An exposed isoleucine, lying on a strand with charged residues all around, marks the site on the target, small ribosomal subunit protein uS17 from the Patescibacteria group. The binder is an antibody Fv, numbered sequentially along each chain. Every structure and effect on binding here is a computed estimate, plausible but never measured.

Target sequence: MAKKTFIGKVVSNKMQKTVIVQIERLVRHPVYKKILKRTTKIKADTNNFEVGTGQSVKIEQARPMSRDKHFKVVEVLNEEKK

Starting heavy and light chains: VH: QVQLVESGGGVVQPGRSLRLSCAASGFTFDVYAMHWVRQAPGKGLEWVALISWDGDEKYYADSVKGRFTISRDNSKNTVYLQVNTLRAEDTALYYCARGLRPGVYLTPRDLEYWGQGTLVTVSS VL: QSVLTQPPSVSAAPGQMVTISCSGSSSDIFDDGASWYQHLPGTAPKLLIYDNDERPSGIPDRFSGSKSGTSVTLGITGLQTGDEADYYCGTSDDDTGGVVFGGGTKLTVL

This is the structural model for those sequences.
Amino acid sequence: MAKKTFIGKVVSNKMQKTVIVQIERLVRHPVYKKILKRTTKIKADTNNFEVGTGQSVKIEQARPMSRDKHFKVVEVLNEEKK
Amino acid sequence: QVQLVESGGGVVQPGRSLRLSCAASGFTFDVYAMHWVRQAPGKGLEWVALISWDGDEKYYADSVKGRFTISRDNSKNTVYLQVNTLRAEDTALYYCARGLRPGVYLTPRDLEYWGQGTLVTVSS
Amino acid sequence: QSVLTQPPSVSAAPGQMVTISCSGSSSDIFDDGASWYQHLPGTAPKLLIYDNDERPSGIPDRFSGSKSGTSVTLGITGLQTGDEADYYCGTSDDDTGGVVFGGGTKLTVL
């Protein structure tokens, strides 16, 4: 059973040991067949990474840390320079 | 520094196939979506295909759907375009391009870094 | 099917300013933002503007972008002979999931 992984942008880091990561998905509308963008915000444990708002991160499914926190940061992506 | 180097172009007869490659260096390849864009002689830019960072999602222009297949090998930092059943209108310079931001699809679908291209000529 | 329409050419003298328009086929065509690319002959295309008006690092501020209604505009001030190139607008294509480009505008610096 493969763990789910996502890459997204940190949109909030104001909670202790927790970041909110915004991810985007593309879905095809079943009737009109147009591609729609869906955004979802996921709470993730910082997993001892130093993570700031605006940074991109890879998050991975983990056992629940709380009722709403089933993901953890596994990589901070420093590709956004300047 | 970011580099994208395309290869595998050539002169082929209609109905034949080629495999284009794009070797990437200077960035964390396996977290970016990758694109192919082509430019026919005397024409503008035409988007061809994209593949998500993990390879799970692939999208194609209508003009190539069913004939072209995009793929990637993240262990080799390489993206591929298999171009089958080639037609004269597929003659073009084929560019590989990287999205602006790591991760998803990809919004924005802005193409920050481009290679120099590989030429495919389809002639009888 | 999304279509982006650009004038085929524009021209101006060194030191002057030009604008290049890009009109979309629907009112929401640029909801995900527009981008502009410079394509000098014999080189790779170069991203000038993303998200309607943002510049990547290394792009001088004499290049600017704006959006009004179903149109976006690239502005170039202080024209230099090295700005002579083809310019393309681009945005998300909801029909394919990829990118749609305008037909391109040739800028001649006289």

That isoleucine is target Ile7, covered at the outset by heavy Val31 and Trp53. Heavy Pro102 rests on target Leu77 and Glu79 in the charged tail, while heavy Tyr59 meets target Leu26 and Ile35. Light Asp94 pairs backbone to backbone with target Ile35, and light Asp32 forms a salt bridge with target Lys37. Each candidate is built on the best design so far, the incumbent, and its mutations are kept only if it improves on that design.

## Candidate 1: heavy 103, light 95

Heavy glycine 103 to lysine, in CDR-H3, comes with light aspartate 95 to arginine, in CDR-L3. The glycine grazes target Ile7, and the aspartate target Arg28 and Lys34. For this variant, the interface is predicted to bind far worse. No reliable pose emerges. Added positive charge may be unwelcome on this basic surface, though neither mutation can be blamed alone.

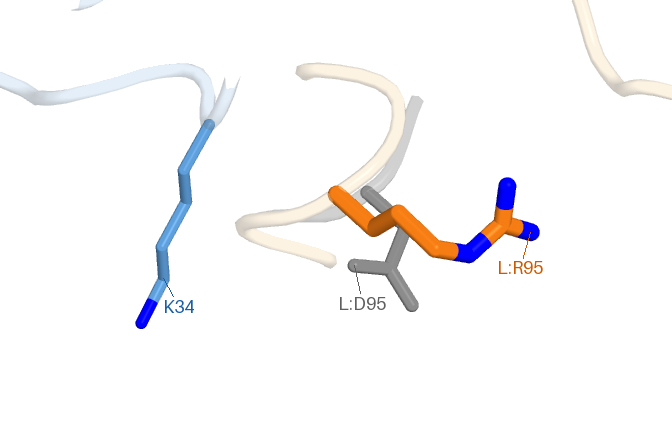
Light aspartate 95 to arginine near target Lys34, with the old side chain gray, the new one orange and the target blue. Only one of the repeated predictions is pictured each time, with dashes for its possible hydrogen bonds; the discussion ignores those that don't recur across predictions.

## Candidate 2: heavy 32

Heavy tyrosine 32 to leucine changes a CDR-H1 residue with no lasting target contact. The variant will presumably bind on par with the incumbent. Leucine also stays clear of the target, which probably explains the indifference, although heavy Thr107 stops packing against target Lys37.

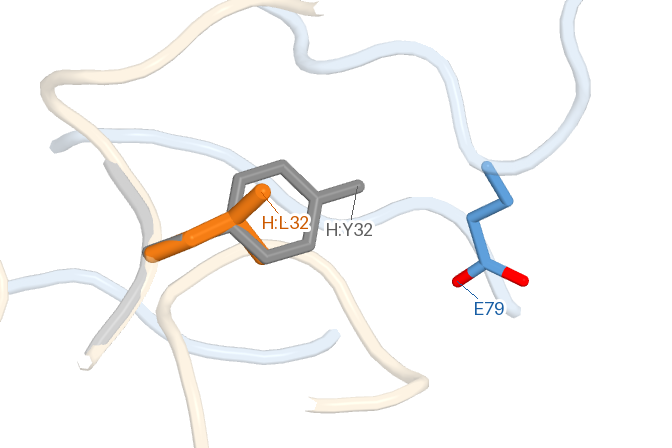
Heavy tyrosine 32 to leucine, shown with target Glu79.

## Candidate 3: light 97

Light glycine 97 to methionine adds a side chain where CDR-L3 skims target Leu26 and Ile35. Introducing it sharply decreases predicted affinity. The complex can no longer be placed with confidence. My reading is that the loop either has no room for a side chain or needs a backbone shape that favors glycine.

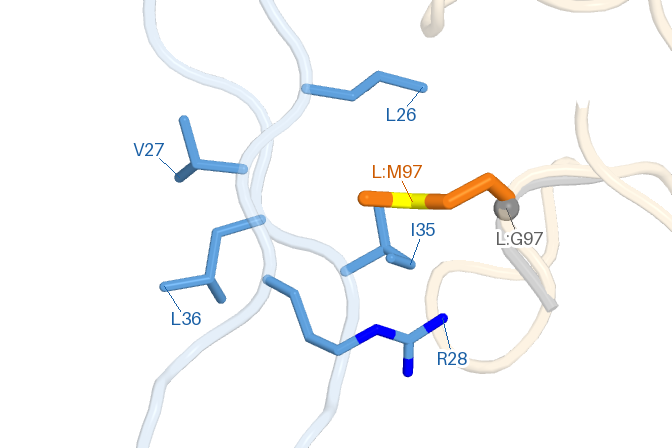
Light glycine 97 to methionine, laid onto the earlier pose beside target Leu26, Val27, Arg28, Ile35 and Leu36.

## Candidate 4: heavy 103, light 97

Heavy glycine 103 to aspartate joins light glycine 97 to valine. The first glycine brushes target Ile7, the second target Leu26 and Ile35. The pair is expected to lower affinity greatly, and it yields no trustworthy pose. Given the methionine result, I suspect light 97, but this candidate cannot separate the two mutations.

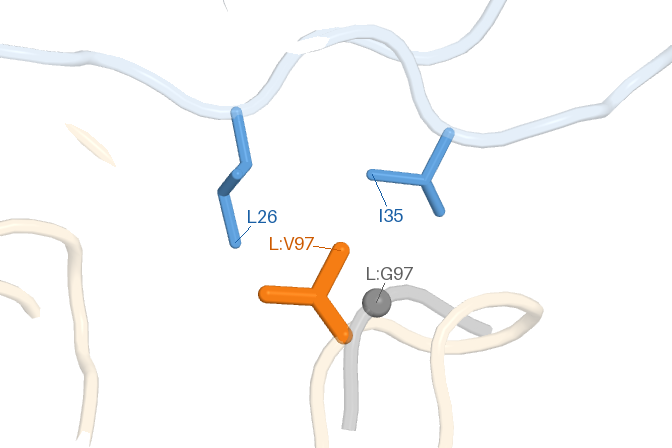
Light glycine 97 to valine, with target Leu26 and Ile35.

## Candidate 5: light 57

Light serine 57 to leucine alters a CDR-L2 residue that has no consistent partner on the target. The predicted effect is neutral for binding. Leucine just reaches Lys82, the target's last residue, while heavy Thr107 loses its packing with target Lys37. So faint a touch probably buries too little surface to matter.

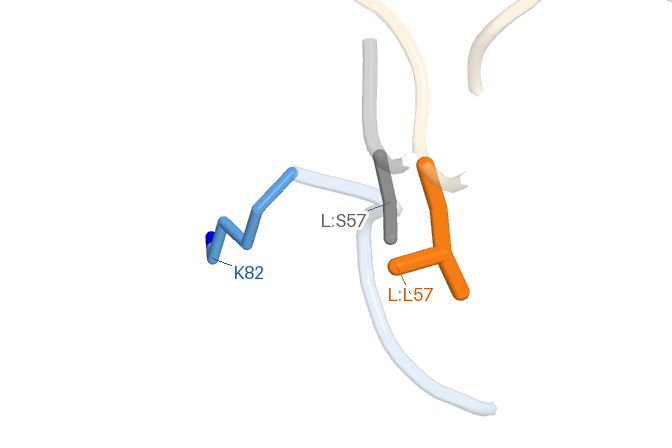
Light serine 57 to leucine, with target Lys82.

## Candidate 6: heavy 109

Heavy arginine 109 to tyrosine replaces a CDR-H3 side chain that does not steadily engage the target. The modelled interface binds no differently. Tyrosine grazes target Lys37, heavy Thr107 stops packing against that lysine, and light Asp95 settles against target Lys34. These small shifts may simply cancel.

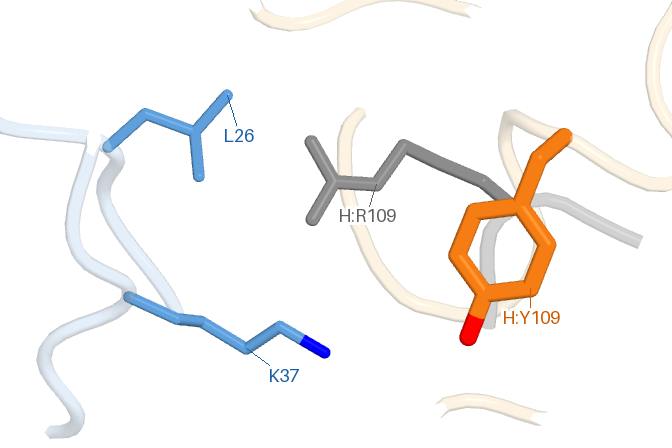
Heavy arginine 109 to tyrosine, with target Leu26 and Lys37.

## Candidate 7: heavy 107, light 57

Heavy threonine 107 to serine accompanies light serine 57 to aspartate. The CDR-H3 threonine hydrogen-bonds to target Glu24 and leans on target Lys37; light Ser57 has no regular contact. This variant will presumably bind about as well as the incumbent. Heavy Ser107 gives up both interactions, and light Asp57 merely brushes target Glu80 and Lys81. The threonine's hydrogen bond looks dispensable, perhaps because water replaces it cheaply.

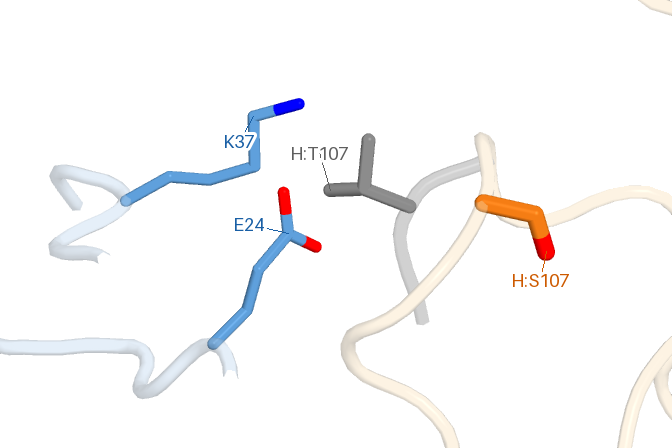
Heavy threonine 107 to serine, with target Glu24 and Lys37.

## Candidate 8: heavy 108, light 56

Heavy proline 108 to lysine, in CDR-H3, is paired with light proline 56 to tyrosine, in CDR-L2. Neither proline holds a target contact. Introducing both increases predicted affinity, and this becomes the incumbent.

Light Tyr56 now lies against target Lys82, which also gains a salt bridge with heavy Glu112 and a backbone hydrogen bond with light Ser57. The bridge from light Asp32 to target Lys37 goes, and heavy Lys108 finds no partner. Holding the tail could explain the gain, but so could freeing CDR-H3 from a proline.

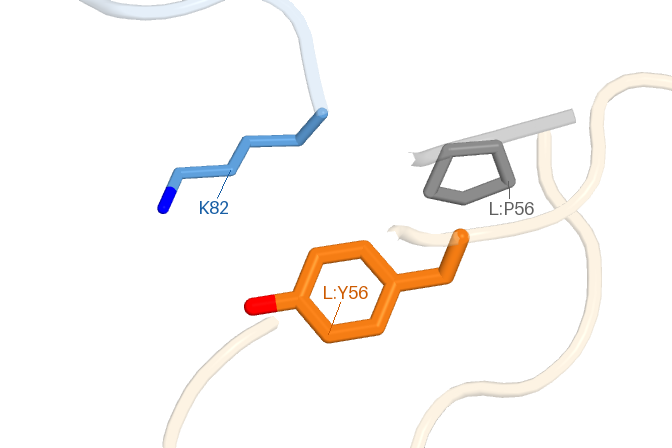
Light proline 56 to tyrosine, with target Lys82.

## Candidate 9: heavy 101 and 105

Heavy arginine 101 to proline and heavy tyrosine 105 to phenylalanine both fall in CDR-H3. The arginine bridges to target Glu79, though close to the like charge of target Lys9, and the tyrosine rests on target Glu24. Together the mutations are expected to lower affinity.

Phenylalanine packs against target Lys9 and Glu24, but proline scarcely reaches Glu79. Heavy Pro102 also lets go of target Glu79, and target Lys82 loses its packing with heavy Leu100 and its bridge to heavy Glu112. A loosened tail is the likely cost.

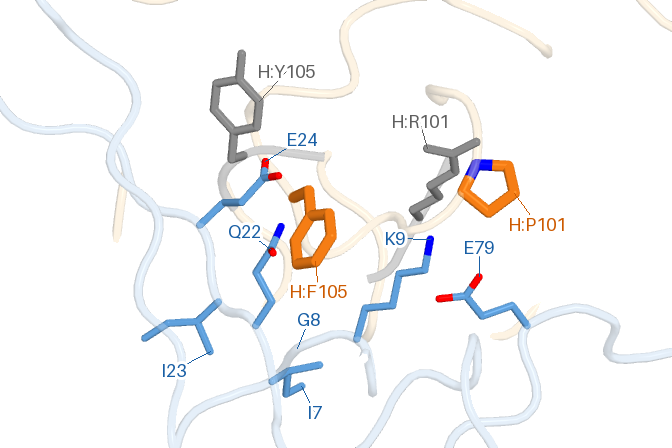
Heavy tyrosine 105 to phenylalanine and arginine 101 to proline, with target residues including Lys9, Glu24 and Glu79.

## Candidate 10: heavy 101 and 112

Heavy arginine 101 to leucine comes with heavy glutamate 112 to asparagine. These CDR-H3 residues form salt bridges with target Glu79 and Lys82, respectively. The computed effect is unfavorable for binding. Leucine finds target Lys81 and asparagine grazes target Glu80, while heavy Leu100, light Tyr50 and light Tyr56 all stop packing against target Lys82. Again the tail seems less well held, through either mutation or both.

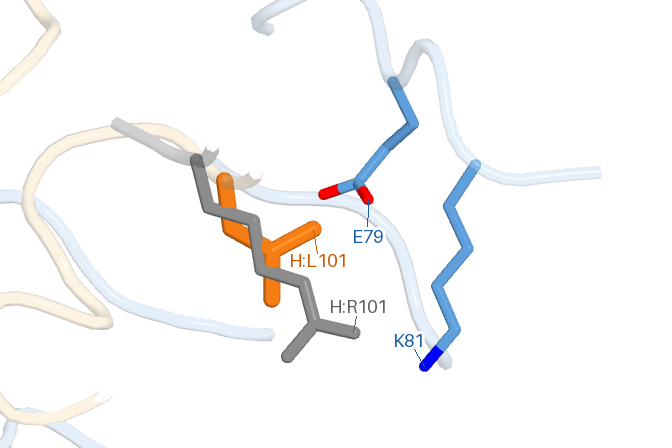
Heavy arginine 101 to leucine, with target Glu79 and Lys81.

## Candidate 11: heavy 105, light 56

Heavy tyrosine 105 to asparagine and light tyrosine 56 to aspartate replace rings lying on target Glu24 and Lys82, respectively. For this variant, the interface is predicted to bind worse.

Asparagine hardly meets target Glu24. Target Lys82 gains a salt bridge with the aspartate and a hydrogen bond from heavy Arg101, but loses its backbone bond to light Ser57. Heavy Tyr59 adds contacts with target Leu26 and Ile35. Apparently these gains do not repay the loss of one or both rings.

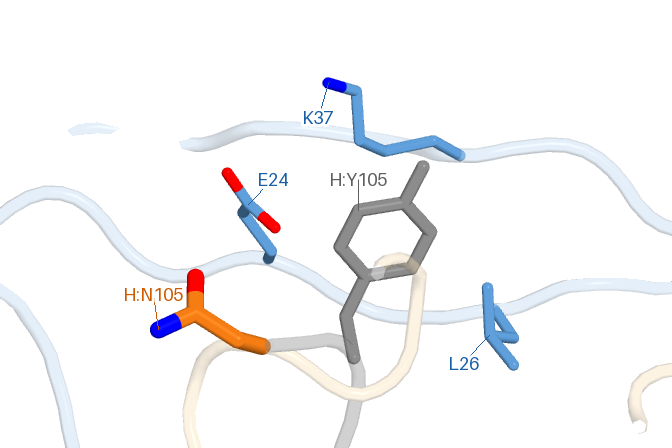
Heavy tyrosine 105 to asparagine, with target Glu24, Leu26 and Lys37.

## Candidate 12: heavy 103

Heavy glycine 103 to aspartate now comes alone, at the position that brushes target Ile7. The variant will presumably bind far more strongly than the incumbent, and takes its place.

Aspartate still only brushes target Ile7, and heavy Val31 stops packing there, so the contacts do not explain the gain. The carboxylate may suit the target's overall positive charge or steady the loop. This strengthens the suspicion against light Val97 in candidate 4, although the background has changed too.

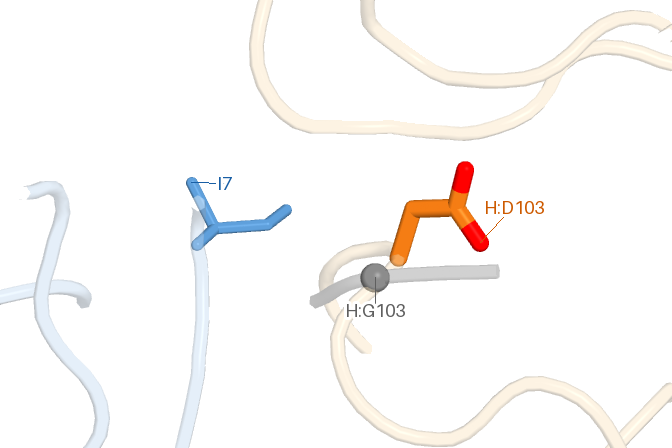
Heavy glycine 103 to aspartate, with target Ile7.

## Candidate 13: heavy 103

Heavy aspartate 103 to phenylalanine puts an aromatic ring where the acid just touches target Ile7. Introducing it decreases predicted affinity by a wide margin. No convincing pose remains to inspect. Despite the hydrophobic neighbor, the ring may be too bulky, and it also gives up the charge.

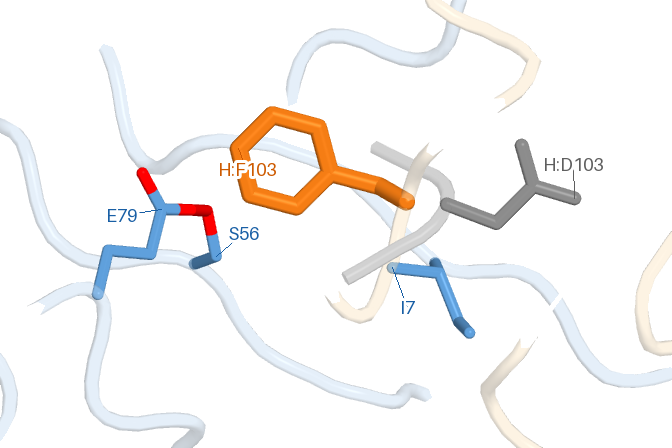
Heavy aspartate 103 to phenylalanine, with target Ile7, Ser56 and Glu79.

## Candidate 14: heavy 112

Heavy glutamate 112 to arginine reverses the charge of a residue that packs against target Lys82 and forms a salt bridge with it. The mutation is expected to raise affinity, and it is carried forward.

Arginine makes no stable target contact, heavy Tyr105 loses a hydrogen bond to target Glu79, and heavy Arg101 ends up near the like charge of target Lys82. None of this accounts for an improvement. Longer-range attraction to the tail's glutamates is possible, and the old bridge is evidently expendable.

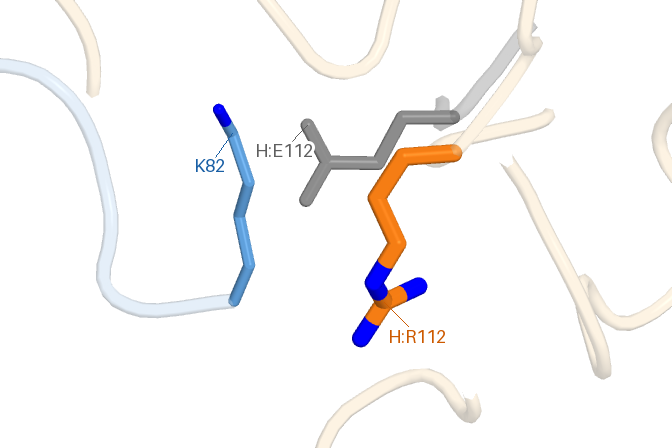
Heavy glutamate 112 to arginine, with target Lys82.

## Candidate 15: heavy 103

Heavy aspartate 103 to threonine exchanges the acid skimming target Ile7 for a neutral, branched residue of similar size. The predicted effect is strongly unfavorable for binding. Threonine skims the same isoleucine, but heavy Leu106 loses its packing and backbone hydrogen bond with target Glu24. Heavy Arg101 no longer sits close to target Lys82, which does not rescue it. I infer that aspartate helps shape CDR-H3 so that its neighbors meet the target.

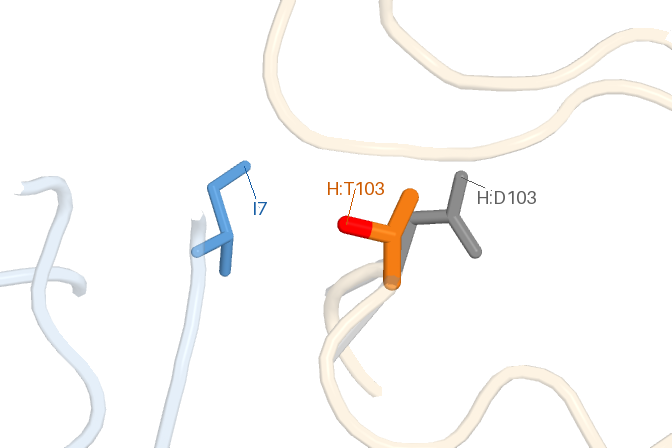
Heavy aspartate 103 to threonine, with target Ile7.

## Candidate 16: heavy 59 and 101

Heavy tyrosine 59 to methionine, in CDR-H2, joins heavy arginine 101 to tryptophan. The tyrosine lies on target Leu26, and the arginine sits near target Lys82. The variant will presumably show binding level with the incumbent's. Tryptophan packs against that lysine, methionine keeps only a faint touch on the leucine, and heavy Asp30 approaches the like charge of target Glu75. A gain at one position may offset a loss at the other.

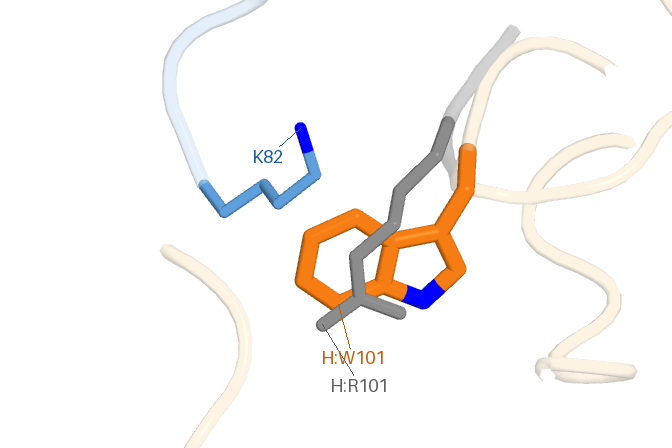
Heavy arginine 101 to tryptophan, with target Lys82.

## Candidate 17: heavy 108

Heavy lysine 108 to proline restores the starting residue at a position with no persistent target contact. Introducing it greatly decreases predicted affinity. Proline makes no contact either, yet heavy Val104 comes away from target Lys9. The proline probably constrains CDR-H3 to a less suitable shape, suggesting that its removal contributes to the gain in candidate 8.

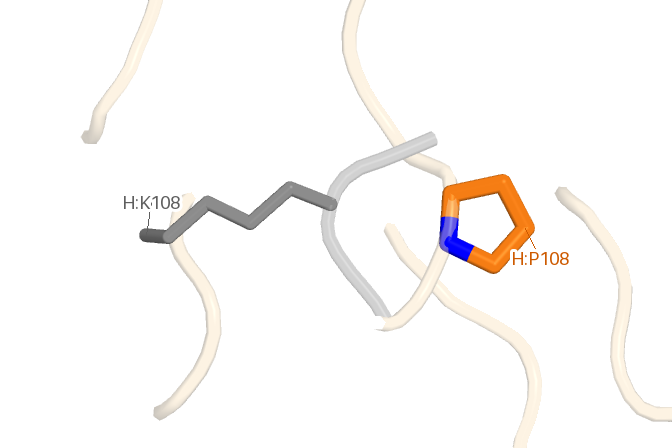
Heavy lysine 108 to proline, with no target residue near enough to draw.

## Candidate 18: heavy 109

Heavy arginine 109 to lysine keeps the charge of a residue that now grazes target Leu26. The mutation is expected to leave affinity intact. Lysine drops that marginal contact. Since tyrosine is also tolerated here, the position probably contributes little.

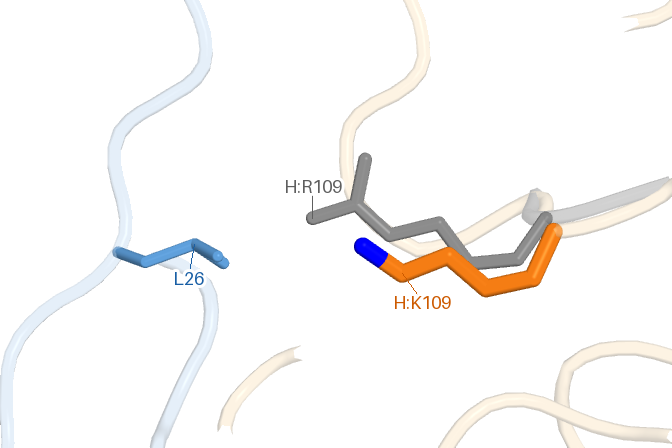
Heavy arginine 109 to lysine, with target Leu26.

## What this target wants

The best design is candidate 14, predicted to bind far better than the start, with a confidently modelled interface. It carries heavy glycine 103 to aspartate, heavy proline 108 to lysine, heavy glutamate 112 to arginine and light proline 56 to tyrosine.

Final heavy and light chains: VH: QVQLVESGGGVVQPGRSLRLSCAASGFTFDVYAMHWVRQAPGKGLEWVALISWDGDEKYYADSVKGRFTISRDNSKNTVYLQVNTLRAEDTALYYCARGLRPDVYLTKRDLRYWGQGTLVTVSS VL: QSVLTQPPSVSAAPGQMVTISCSGSSSDIFDDGASWYQHLPGTAPKLLIYDNDERYSGIPDRFSGSKSGTSVTLGITGLQTGDEADYYCGTSDDDTGGVVFGGGTKLTVL

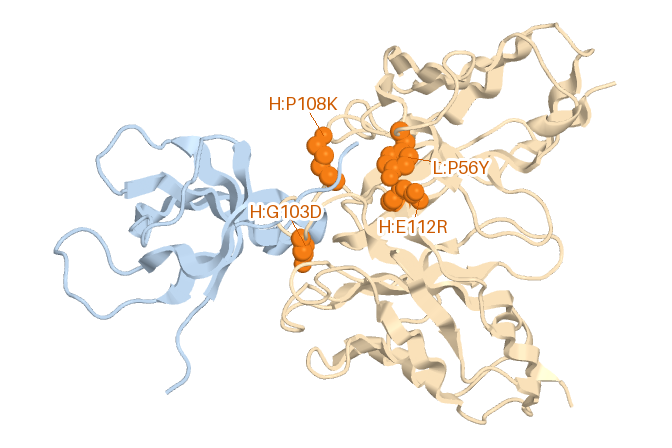
The final complex, with the target pale blue, the binder pale orange and side chains that differ from the start as orange spheres.

The predictions favor a CDR-H3 that lays hydrophobic and aromatic side chains across the target's strands. Heavy Val104 covers target Ile7 through Lys9, heavy Tyr105 packs against and hydrogen-bonds to that lysine, and heavy Leu106 spans target Glu24 through Leu26. Heavy Trp53 and Tyr59 flank them with rings, and light Asp94 and Asp95 supply acids for target Lys34.

They also favor enclosing the tail. Heavy Pro102 rests on target Leu77 and Glu79, and heavy Arg98 and Tyr113 engage target Glu80. Heavy Leu100, light Tyr50 and the light Ser57 backbone hold target Lys82. Light Tyr56 is retained, but its own contribution is never isolated.

The clearest preferences lie at positions with little direct contact: aspartate at heavy 103, lysine over proline at heavy 108, and arginine over glutamate at heavy 112. The predictions argue against threonine or phenylalanine at heavy 103, replacing light Gly97, and swapping heavy Tyr105 and light Tyr56 together for small polar residues. Heavy 32, 107 and 109 and light 57 tolerate the substitutions tried. On this highly charged target, predicted affinity seems to depend more on side chains that position the loops well than on any one salt bridge.